Designing an antibody against the quinol monooxygenase YgiN

How does a protein cover an oily surface without stranding the charges beside it? This site on YgiN, a quinol monooxygenase from Nocardioidaceae, poses that problem: its helices, strands and loop mix nonpolar side chains with acidic and basic ones. Our binder is an antibody Fv. Every structure and binding effect here comes from computation, and none from measurement.

The target sequence is: MINVTAAITVKPGQGPALEAAFAAARPDTLQEPGCLRYDLQRVRRSDDRYLVLETWASPAALKEHGSTERFADFGKALSEIVAGAPDVTVYEPVGEQVALG

The starting design is: VH: DVQLQESGPSLVKPSQTLSLTCSVTGDLDIFLNGSWIRKFPGNRLEYMGFVDYFGFTAYNPSLKSRISITRDTSKNQYYLDLNSVTTEDTATYYCANTKLEYWGQGTLVTVSA VL: DIVLTQSPATLSVTPGNSVSLSCRASQSIEDGLHWYQQKSHESPRLLIKYATKLESGIPSRFSGSGSGTDFTLSINSVETEDFGMYFCQQSKQLHRTFGGGTKLEIK

Predicted complex (target, then binder):
């Protein structure tokens, strides 16, 4: 089980465009094998800073996600609205994890 | 235990396209991303551009009309195409991840008639 | 483009002595400055990221300081394996740039 964060800053006024593009991609992404979490967060009191929270069952599941046409299409949509390259970090769990559910 | 390795021709004629491949092995291949950097005679380094996890690209403005960086996630490879080369493109070409933490060994490309 | 100016161009030092290398940016890059070492026939090696953060596996005699436009790489008690080229590189802009380098050589 691996977690991913993607920190995204959009161009001025482009928050709603990011939110719409993410909402359009999310339902089918959640149906991908091994997708356990795929959520968009906005930094509190910000209109242009976001964080995507992802959880994948395995590194292989994440690699397959990155190879989908949907992921490529989302990347094209993002290129029009982001202020810079997203900052992506991959995490391994340390110790026991709380089950939320 | 990440390794990057450049491959491609060592000699290219003027006006042709220089095409190089970066092959990636190790844990970084989950998030295939990469940059191309070149070192000219005289030890000057030039950042050429990158492709990231999302497939975003950004290029050195001086190269923007001639450069393309692409990737193939299924092969764990990314590529450099530099069009319309001249002798001024003679350099050692490096691939590296986007954060420039891991570098290939470099490959010398000579542009000569 | 953000221009990074490194000085001096060449620095001669006797092993055991300490040195400081300068990198100045043409505009503020906050802490977005990184330091690399390149020895003959080798690829660049990351030493310091984000101005002050020592990369894993790099000897503690290397340190970085500065922010904004003025940055320094310090090497305490230079060892013979430290001779070579040193480059600074900025990541504040999408188009990264490198400094012209400082050659560290034996006196």
């Amino acid at each position: 089980m691996i977690n991913v964060t993607a920190a995204i800053t959009v161009k001025p006024g482009q928050g709603p465009a990011l939110e719409a593009a993410f909402a359009a991609a999310r339902p089918d992404t959640l149906q991908e094998p091994g997708c356990l979490r795929y959520d968009l967060q906005r930094v509190r009191r910000s209109d242009d800073r976001y964080l995507v929270l992802e959880t994948w069952a395995s590194p292989a599941a994440l690699k397959e996600h990155g190879s989908t046409e949907r992921f490529a299409d989302f990347g094209k949509a993002l290129s029009e609205i982001v202020a810079g390259a997203p900052d992506v970090t991959v995490y391994e769990p340390v110790g026991e994890q709380v089950a939320l559910g | 235990d990440v390794q990057l390795q450049e491959s491609g021709p060592s000699l290219v004629k003027p006006s042709q396209t220089l095409s190089l491949t970066c092959s990636v092995t190790g844990d970084l291949d989950i998030f295939l991303n990469g940059s191309w950097i070149r070192k000219f005679p005289g030890n000057r380094l030039e950042y050429m551009g990158f492709v990231d996890y999302f497939g975003f690209t950004a290029y050195n403005p001086s190269l923007k009309s001639r450069i393309s960086i692409t990737r193939d996630t299924s092969k764990n490879q990314y590529y450099l195409d530099l069009n319309s080369v001249t002798t001024e493109d003679t350099a050692t070409y490096y691939c590296a991840n986007t954060k420039l933490e891991y570098w290939g060994q470099g490959t010398l490309v000579t542009v000569s008639a | 483009d953000i221009v990074l100016t490194q000085s001096p161009a060449t620095l001669s030092v006797t092993p055991g002595n300490s040195v400081s290398l300068s990198c100045r940016a043409s505009q503020s890059i906050e802490d977005g400055l990184h330091w690399y070492q390149q020895k003959s026939h080798e690829s660049p090696r990351l030493l310091i990221k984000y101005a002050t953060k020592l990369e894993s596996g790099i000897p503690s005699r290397f340190s970085g300081s500065g922010s904004g436009t003025d940055f320094t790489l310090s090497i305490n008690s230079v060892e013979t394996e430290d001779f070579g080229m040193y480059f600074c590189q900025q990541s504040k802009q999408l188009h990264r740039t490198f400094g012209g380098g400082t050659k560290l050589e034996i006196k």

The prefixes H: and L: mark the antibody's heavy and light chains, and unprefixed residues belong to the target. Numbering is sequential along each chain, with no antibody scheme. Each step is built on and compared with the template, the best design so far.

1. In CDR-H1, H:Ile30 rests against Pro59 and Leu62 of a target helix. Does H:isoleucine 30 to alanine favour binding or disfavour it? The prediction favours it, and this becomes the template. The alanine makes no lasting contact, so contacts do not explain the gain; perhaps a smaller side chain lets the loop settle more easily.

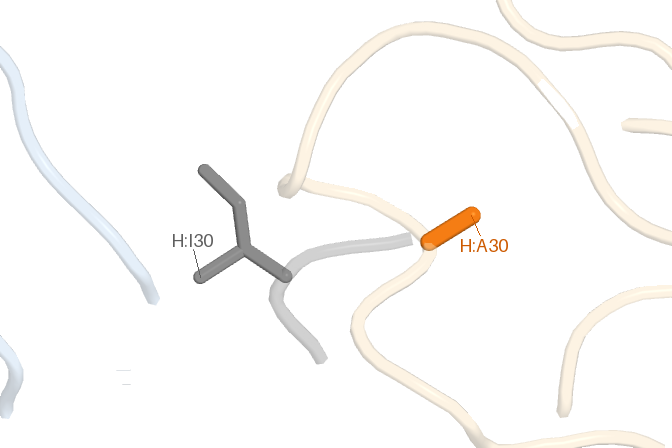
H:isoleucine 30 to alanine, with the old binder overlaid on the new pose and no target residue near enough to draw; close-ups show old side chains gray, new ones orange and target residues blue. Throughout, dashed lines are the polar contacts of just the one model drawn; the text follows the consensus of the predictions, so the two can differ.

2. H:Tyr53, in CDR-H2, lies against Phe71 and Val88 and hydrogen-bonds to Glu54. Is H:tyrosine 53 to arginine deleterious to binding? Yes, it is predicted to be, and the template stays. No reliable pose emerges. Arginine might seem a natural partner for glutamate, but its charge probably suits the oily surroundings less well than tyrosine's ring.

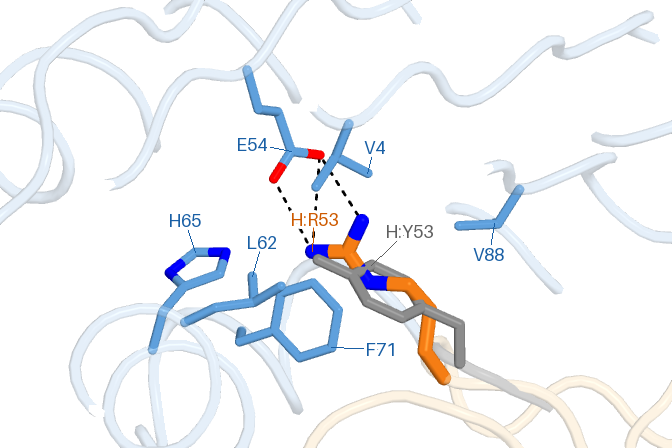
H:tyrosine 53 to arginine, with Val4, Glu54, Leu62, Phe71 and Val88.

3. H:Leu28 touches Pro59 and Leu62, H:Phe31 touches Leu62, and H:Phe54 sits among Ala6, Phe71, Phe74, Leu78, Pro86 and Val88. Will H:leucine 28 to lysine, H:phenylalanine 31 to tryptophan and H:phenylalanine 54 to isoleucine let the binder engage more strongly? No, far less strongly in the model, so we keep the template. The binder cannot be placed with confidence. Isoleucine may underfill the pocket around H:54, though the added charge or bulk in CDR-H1 could equally matter.

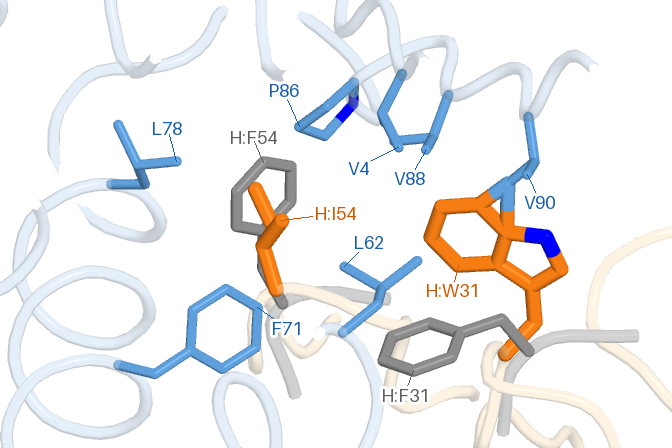
H:phenylalanine 54 to isoleucine and H:phenylalanine 31 to tryptophan, with Leu62, Phe71, Leu78, Pro86 and Val88.

4. H:Phe31 leans only on Leu62. How does H:phenylalanine 31 to isoleucine affect recognition of the target? Predicted recognition improves greatly, giving a new template. The isoleucine meets Leu62, Gly66 and Phe71, while H:Asp29 reaches Val90, H:Ala30 reaches Leu62, and the framework's H:Thr73 reaches Lys63. A compact, branched side chain apparently lets the whole loop sit closer.

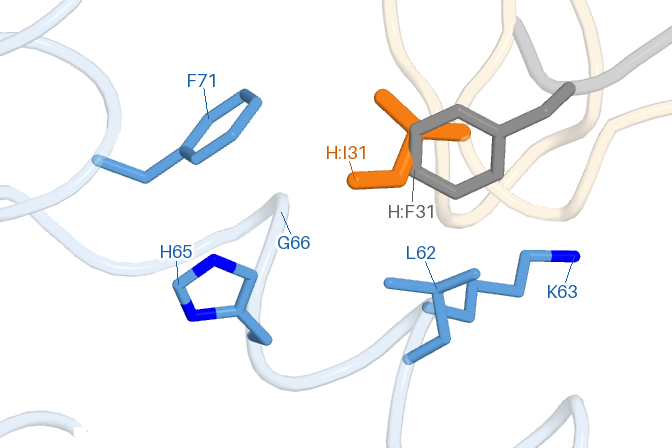
H:phenylalanine 31 to isoleucine, with Leu62, Lys63, His65, Gly66 and Phe71.

5. L:Gln93, in CDR-L3, has no persistent contact with the target. Is L:glutamine 93 to threonine an upgrade? No, a predicted downgrade, and we set it aside. Threonine makes no steady contact either, yet H:Ile31 loses Gly66 and Phe71. The effect seems indirect, and the contacts do not reveal its route.

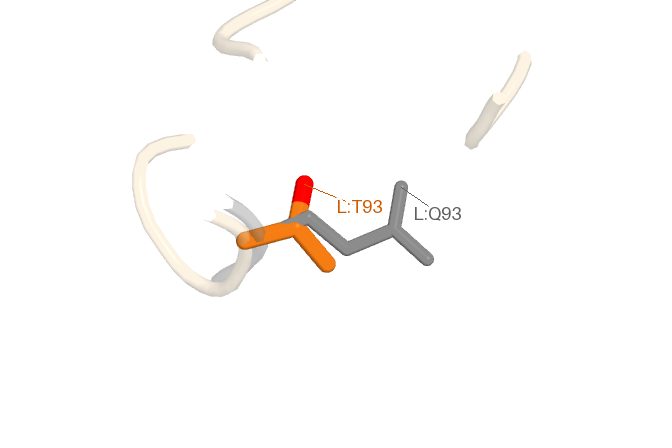
L:glutamine 93 to threonine, with the old binder overlaid on the new pose and no target residue near enough to draw.

6. H:Ala30 touches Leu62, H:Ile31 touches Leu62, Gly66 and Phe71, and H:Phe50 covers Ala85. What is the effect of H:alanine 30 to tyrosine, H:isoleucine 31 to tyrosine and H:phenylalanine 50 to isoleucine? Negative, strongly so by prediction; the template holds. The pose becomes uncertain. Rings probably crowd the helix where smaller residues have helped, although the change at H:50 may contribute.

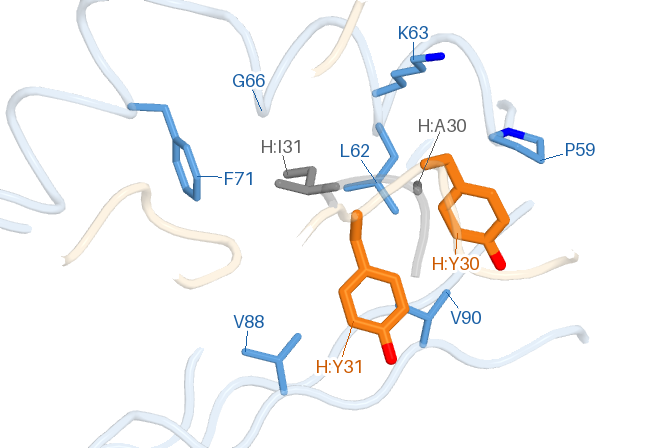
H:isoleucine 31 to tyrosine and H:alanine 30 to tyrosine, with Pro59, Leu62, Lys63, Gly66 and Phe71.

7. H:Leu28 now grazes Val90, H:Phe50 covers Ala85, H:Tyr53 meets Phe71 and Val88, and L:Leu94 lies on Gly84 and Ala85. Do H:leucine 28 to valine, H:phenylalanine 50 to methionine, H:tyrosine 53 to alanine and L:leucine 94 to valine favour binding or disfavour it? They heavily disfavour it in the calculation and are dropped. No dependable complex forms. Each removes nonpolar surface, so the losses may accumulate.

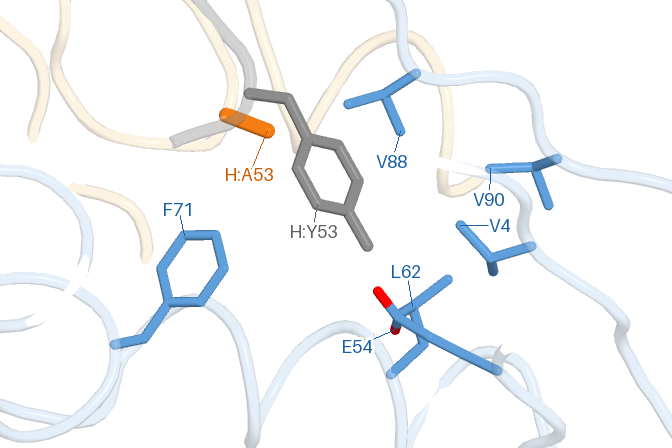
H:tyrosine 53 to alanine, with Val4, Glu54, Leu62, Phe71 and Val88.

8. H:Leu28 brushes Val90, H:Asp52 brushes Pro86, and H:Phe54 occupies its pocket. Are H:leucine 28 to valine, H:aspartate 52 to glycine and H:phenylalanine 54 to valine deleterious to binding? Yes, severely, the model predicts, and the template is unchanged. The binder's placement is unresolved. Valine would probably leave much of the pocket empty, and glycine may loosen CDR-H2.

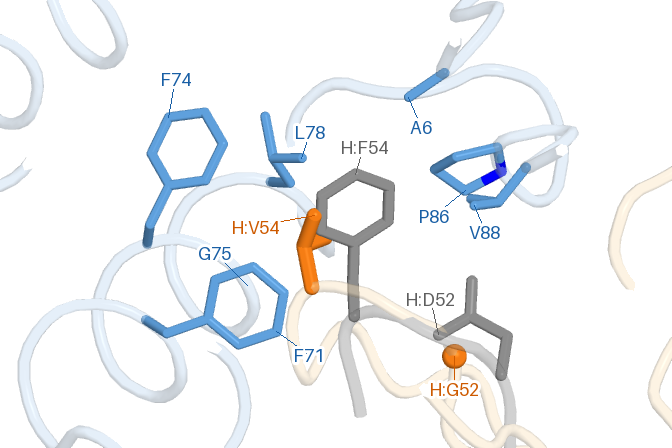
H:phenylalanine 54 to valine and H:aspartate 52 to glycine, with Ala6, Phe71, Phe74, Leu78, Pro86 and Val88.

9. H:Ile31 nestles against Leu62, Gly66 and Phe71. Will H:isoleucine 31 to arginine let the binder engage more strongly? No, modelled engagement is much weaker, so isoleucine stays. No convincing pose is found. A long, charged side chain presumably fits this close, nonpolar spot poorly and is costly to strip of water.

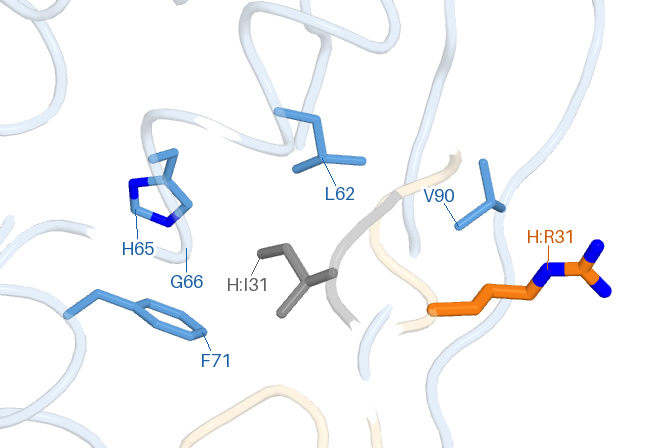
H:isoleucine 31 to arginine, with Leu62, His65, Gly66, Phe71 and Val90.

10. H:Asp52 skims Pro86, H:Tyr53 and H:Phe54 share Phe71 and Val88, and L:Leu94 covers Gly84 and Ala85. What happens to recognition with H:aspartate 52 to tyrosine, H:tyrosine 53 to serine, H:phenylalanine 54 to asparagine and L:leucine 94 to valine? Predicted recognition suffers badly, and we retain the template. The model settles on no arrangement. Small polar groups probably cannot replace rings against this oily surface, though no substitution is isolated here.

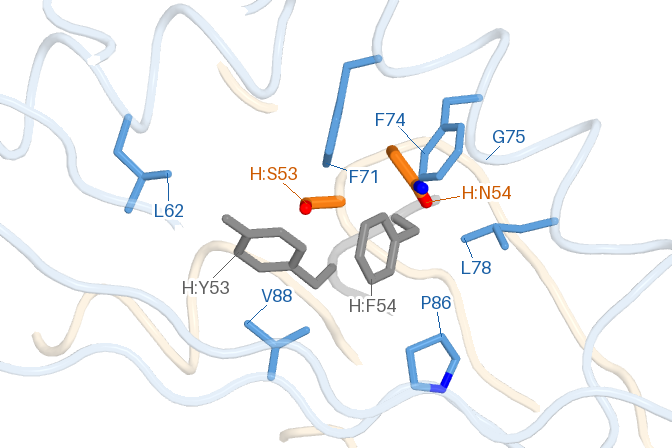
H:phenylalanine 54 to asparagine and H:tyrosine 53 to serine, with Phe71, Phe74, Leu78, Pro86 and Val88.

11. H:Lys99, in CDR-H3, forms a salt bridge with Asp87 and a hydrogen bond to the backbone of Val88. Is H:lysine 99 to tyrosine an upgrade? No, a large computed downgrade, so lysine remains. Tyrosine only grazes those residues, and both bonds vanish. This strand appears to want a positively charged hydrogen-bond donor.

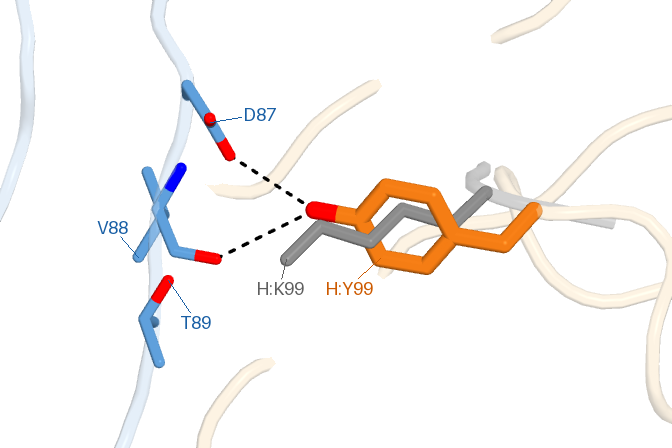
H:lysine 99 to tyrosine, with Asp87, Val88 and Thr89.

12. H:Asp27 has no stable contact, H:Asp52 grazes Pro86, H:Phe54 fills its pocket, and L:Leu94 rests on Gly84 and Ala85. What is the effect of H:aspartate 27 to threonine, H:aspartate 52 to glutamate, H:phenylalanine 54 to methionine and L:leucine 94 to phenylalanine? Negative, and steeply so in the prediction; none is kept. There is no trustworthy pose. Flexible methionine may be a poor stand-in for a flat ring, but the other substitutions cloud that inference.

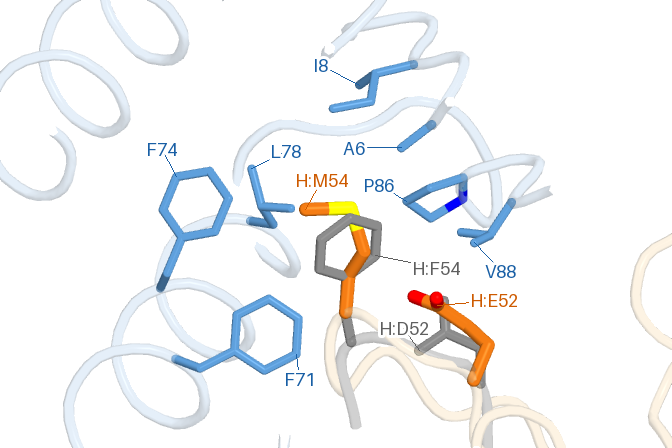
H:phenylalanine 54 to methionine and H:aspartate 52 to glutamate, with Ala6, Ile8, Phe71, Phe74, Leu78 and Pro86.

13. H:Asp27 stays clear of the target, H:Ile31 meets Leu62, Gly66 and Phe71, and H:Phe56 lies on Ser79. Do H:aspartate 27 to asparagine, H:isoleucine 31 to leucine and H:phenylalanine 56 to asparagine favour binding or disfavour it? They are predicted to disfavour it, and the template stands. H:Asn56 hydrogen-bonds to the backbone of Gly75, but H:Asn27 and H:Leu31 hold no contacts, and H:Lys99 loses its bond to Val88. Leucine is an isomer of isoleucine, so shape may matter at H:31 as well as oiliness.

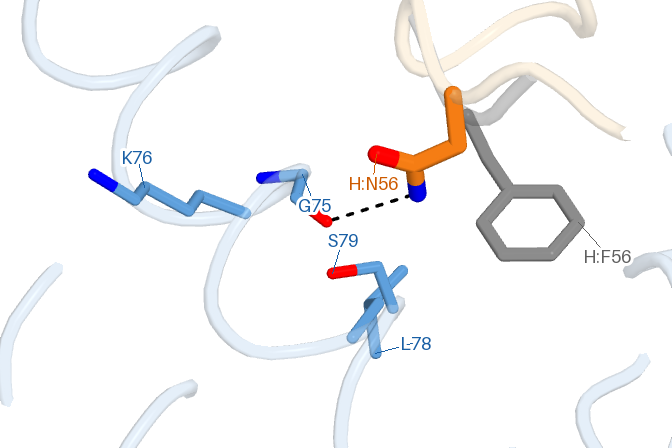
H:phenylalanine 56 to asparagine, with Gly75, Lys76, Leu78 and Ser79.

14. H:Asp52 lightly touches Pro86, H:Thr57 has no regular contact, and L:Arg96 skims Ala85. Are H:aspartate 52 to serine, H:threonine 57 to serine and L:arginine 96 to glutamine deleterious to binding? No, they are advantageous in the model and form the new template. Their own contacts are unchanged, but H:Tyr53 picks up its hydrogen bond to Glu54, H:Ile31 shifts from Gly66 and Phe71 to Val88 and Val90, and H:Asp29 leaves Val90. Removing charges beside a nonpolar loop may ease burial, though the credit belongs to the set.

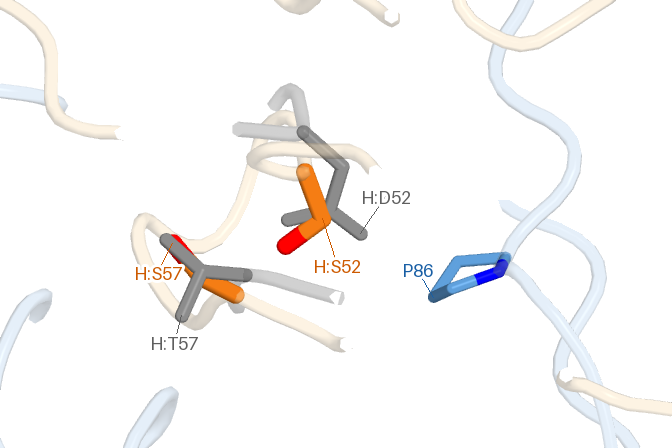
H:aspartate 52 to serine and H:threonine 57 to serine, with Pro86.

15. L:Lys53, in CDR-L2, makes no steady contact, while L:Lys92 and L:Gln93 brush Ala83. Will L:lysine 53 to threonine, L:lysine 92 to leucine and L:glutamine 93 to threonine let the binder engage more strongly? No, about as strongly by prediction, so the template stays. L:Leu92 and L:Thr93 graze Ala83 and Gly84, L:Leu94 gains Val82, and H:Tyr53 loses a contact with Leu62. These small changes may cancel.

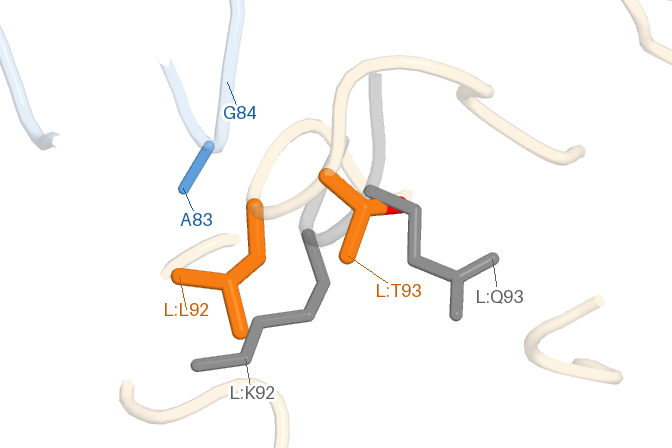
L:lysine 92 to leucine and L:glutamine 93 to threonine, with Ala83 and Gly84.

16. H:Asn33 and L:Gly32 lack lasting contacts, H:Thr98 skims Pro86, and L:Gln93 skims Ala83. How does recognition respond to H:asparagine 33 to alanine, H:threonine 98 to asparagine, L:glycine 32 to tyrosine and L:glutamine 93 to threonine? Computed recognition improves, and this becomes the template. L:Tyr32 grazes Arg49 and L:Thr93 grazes Ala83 and Gly84, while H:Ala33 and H:Asn98 hold no contacts. H:Ala30 gains Lys63, H:Ile31 swings back to Gly66 and Phe71, and H:Tyr53 leaves Leu62. The gain may reflect a reseating of the interface. Since L:Thr93 was unfavourable alone in an earlier template, it may simply be a passenger.

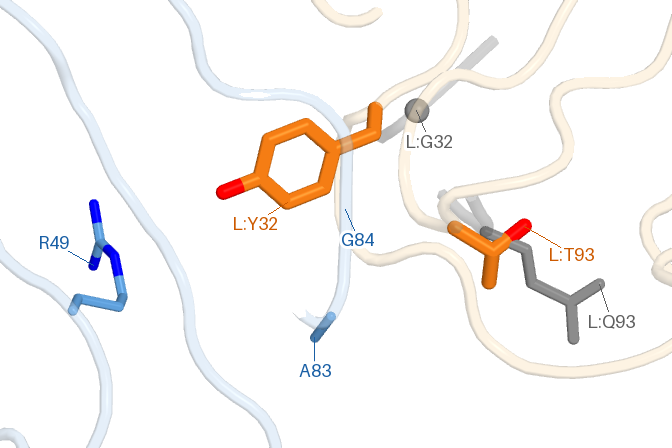
L:glutamine 93 to threonine and L:glycine 32 to tyrosine, with Arg49, Ala83 and Gly84.

17. H:Lys99 pairs with Asp87 and hydrogen-bonds to Thr89 and the Val88 backbone. Is H:lysine 99 to arginine an upgrade? No, more of a predicted sidegrade, and we keep lysine. Arginine preserves all those bonds, though H:Thr73 slips off Lys63. Unlike tyrosine, it supplies the positive charge that seems to matter here.

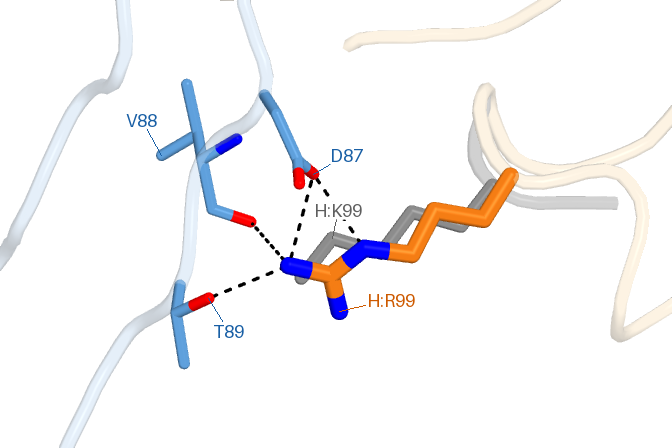
H:lysine 99 to arginine, with Asp87, Val88 and Thr89.

The best design is that of step 16, which also carries the substitutions of steps 1, 4 and 14. It is predicted to bind far better than the start, with a confidently modelled interface.

Its sequence is: VH: DVQLQESGPSLVKPSQTLSLTCSVTGDLDAILAGSWIRKFPGNRLEYMGFVSYFGFSAYNPSLKSRISITRDTSKNQYYLDLNSVTTEDTATYYCANNKLEYWGQGTLVTVSA VL: DIVLTQSPATLSVTPGNSVSLSCRASQSIEDYLHWYQQKSHESPRLLIKYATKLESGIPSRFSGSGSGTDFTLSINSVETEDFGMYFCQQSKTLHQTFGGGTKLEIK

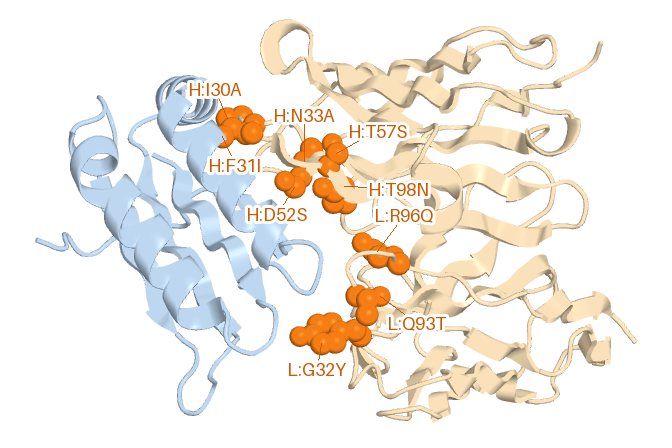
The final complex, with the target pale blue, the binder pale orange and side chains that differ from the start as orange spheres.

So what does this target want? The predictions favour an aromatic core in CDR-H2: H:Phe54 in the pocket of Ala6, Ile8, Phe71, Phe74, Leu78 and Pro86, and H:Tyr53 against Val4, Phe71 and Val88, hydrogen-bonded to Glu54. Around it, H:Phe56 covers Gly75, Leu78, Ser79, Val82 and Pro86, H:Phe50 covers Ala85, and L:Leu94 lies on Val82 and Gly84, its backbone bonded to Ala83. Every replacement of these residues accompanied weaker predicted binding, though only H:Tyr53 was changed alone.

Beside Leu62, the predictions favour compact nonpolar side chains, alanine at H:30 and isoleucine at H:31. At Asp87 they favour lysine or arginine at H:99, with L:Tyr50 adding a hydrogen bond in the final model. They argue against bulk at H:30 and H:31, arginine at H:31 or H:53, trimming the aromatic core, and giving up the positive charge at H:99.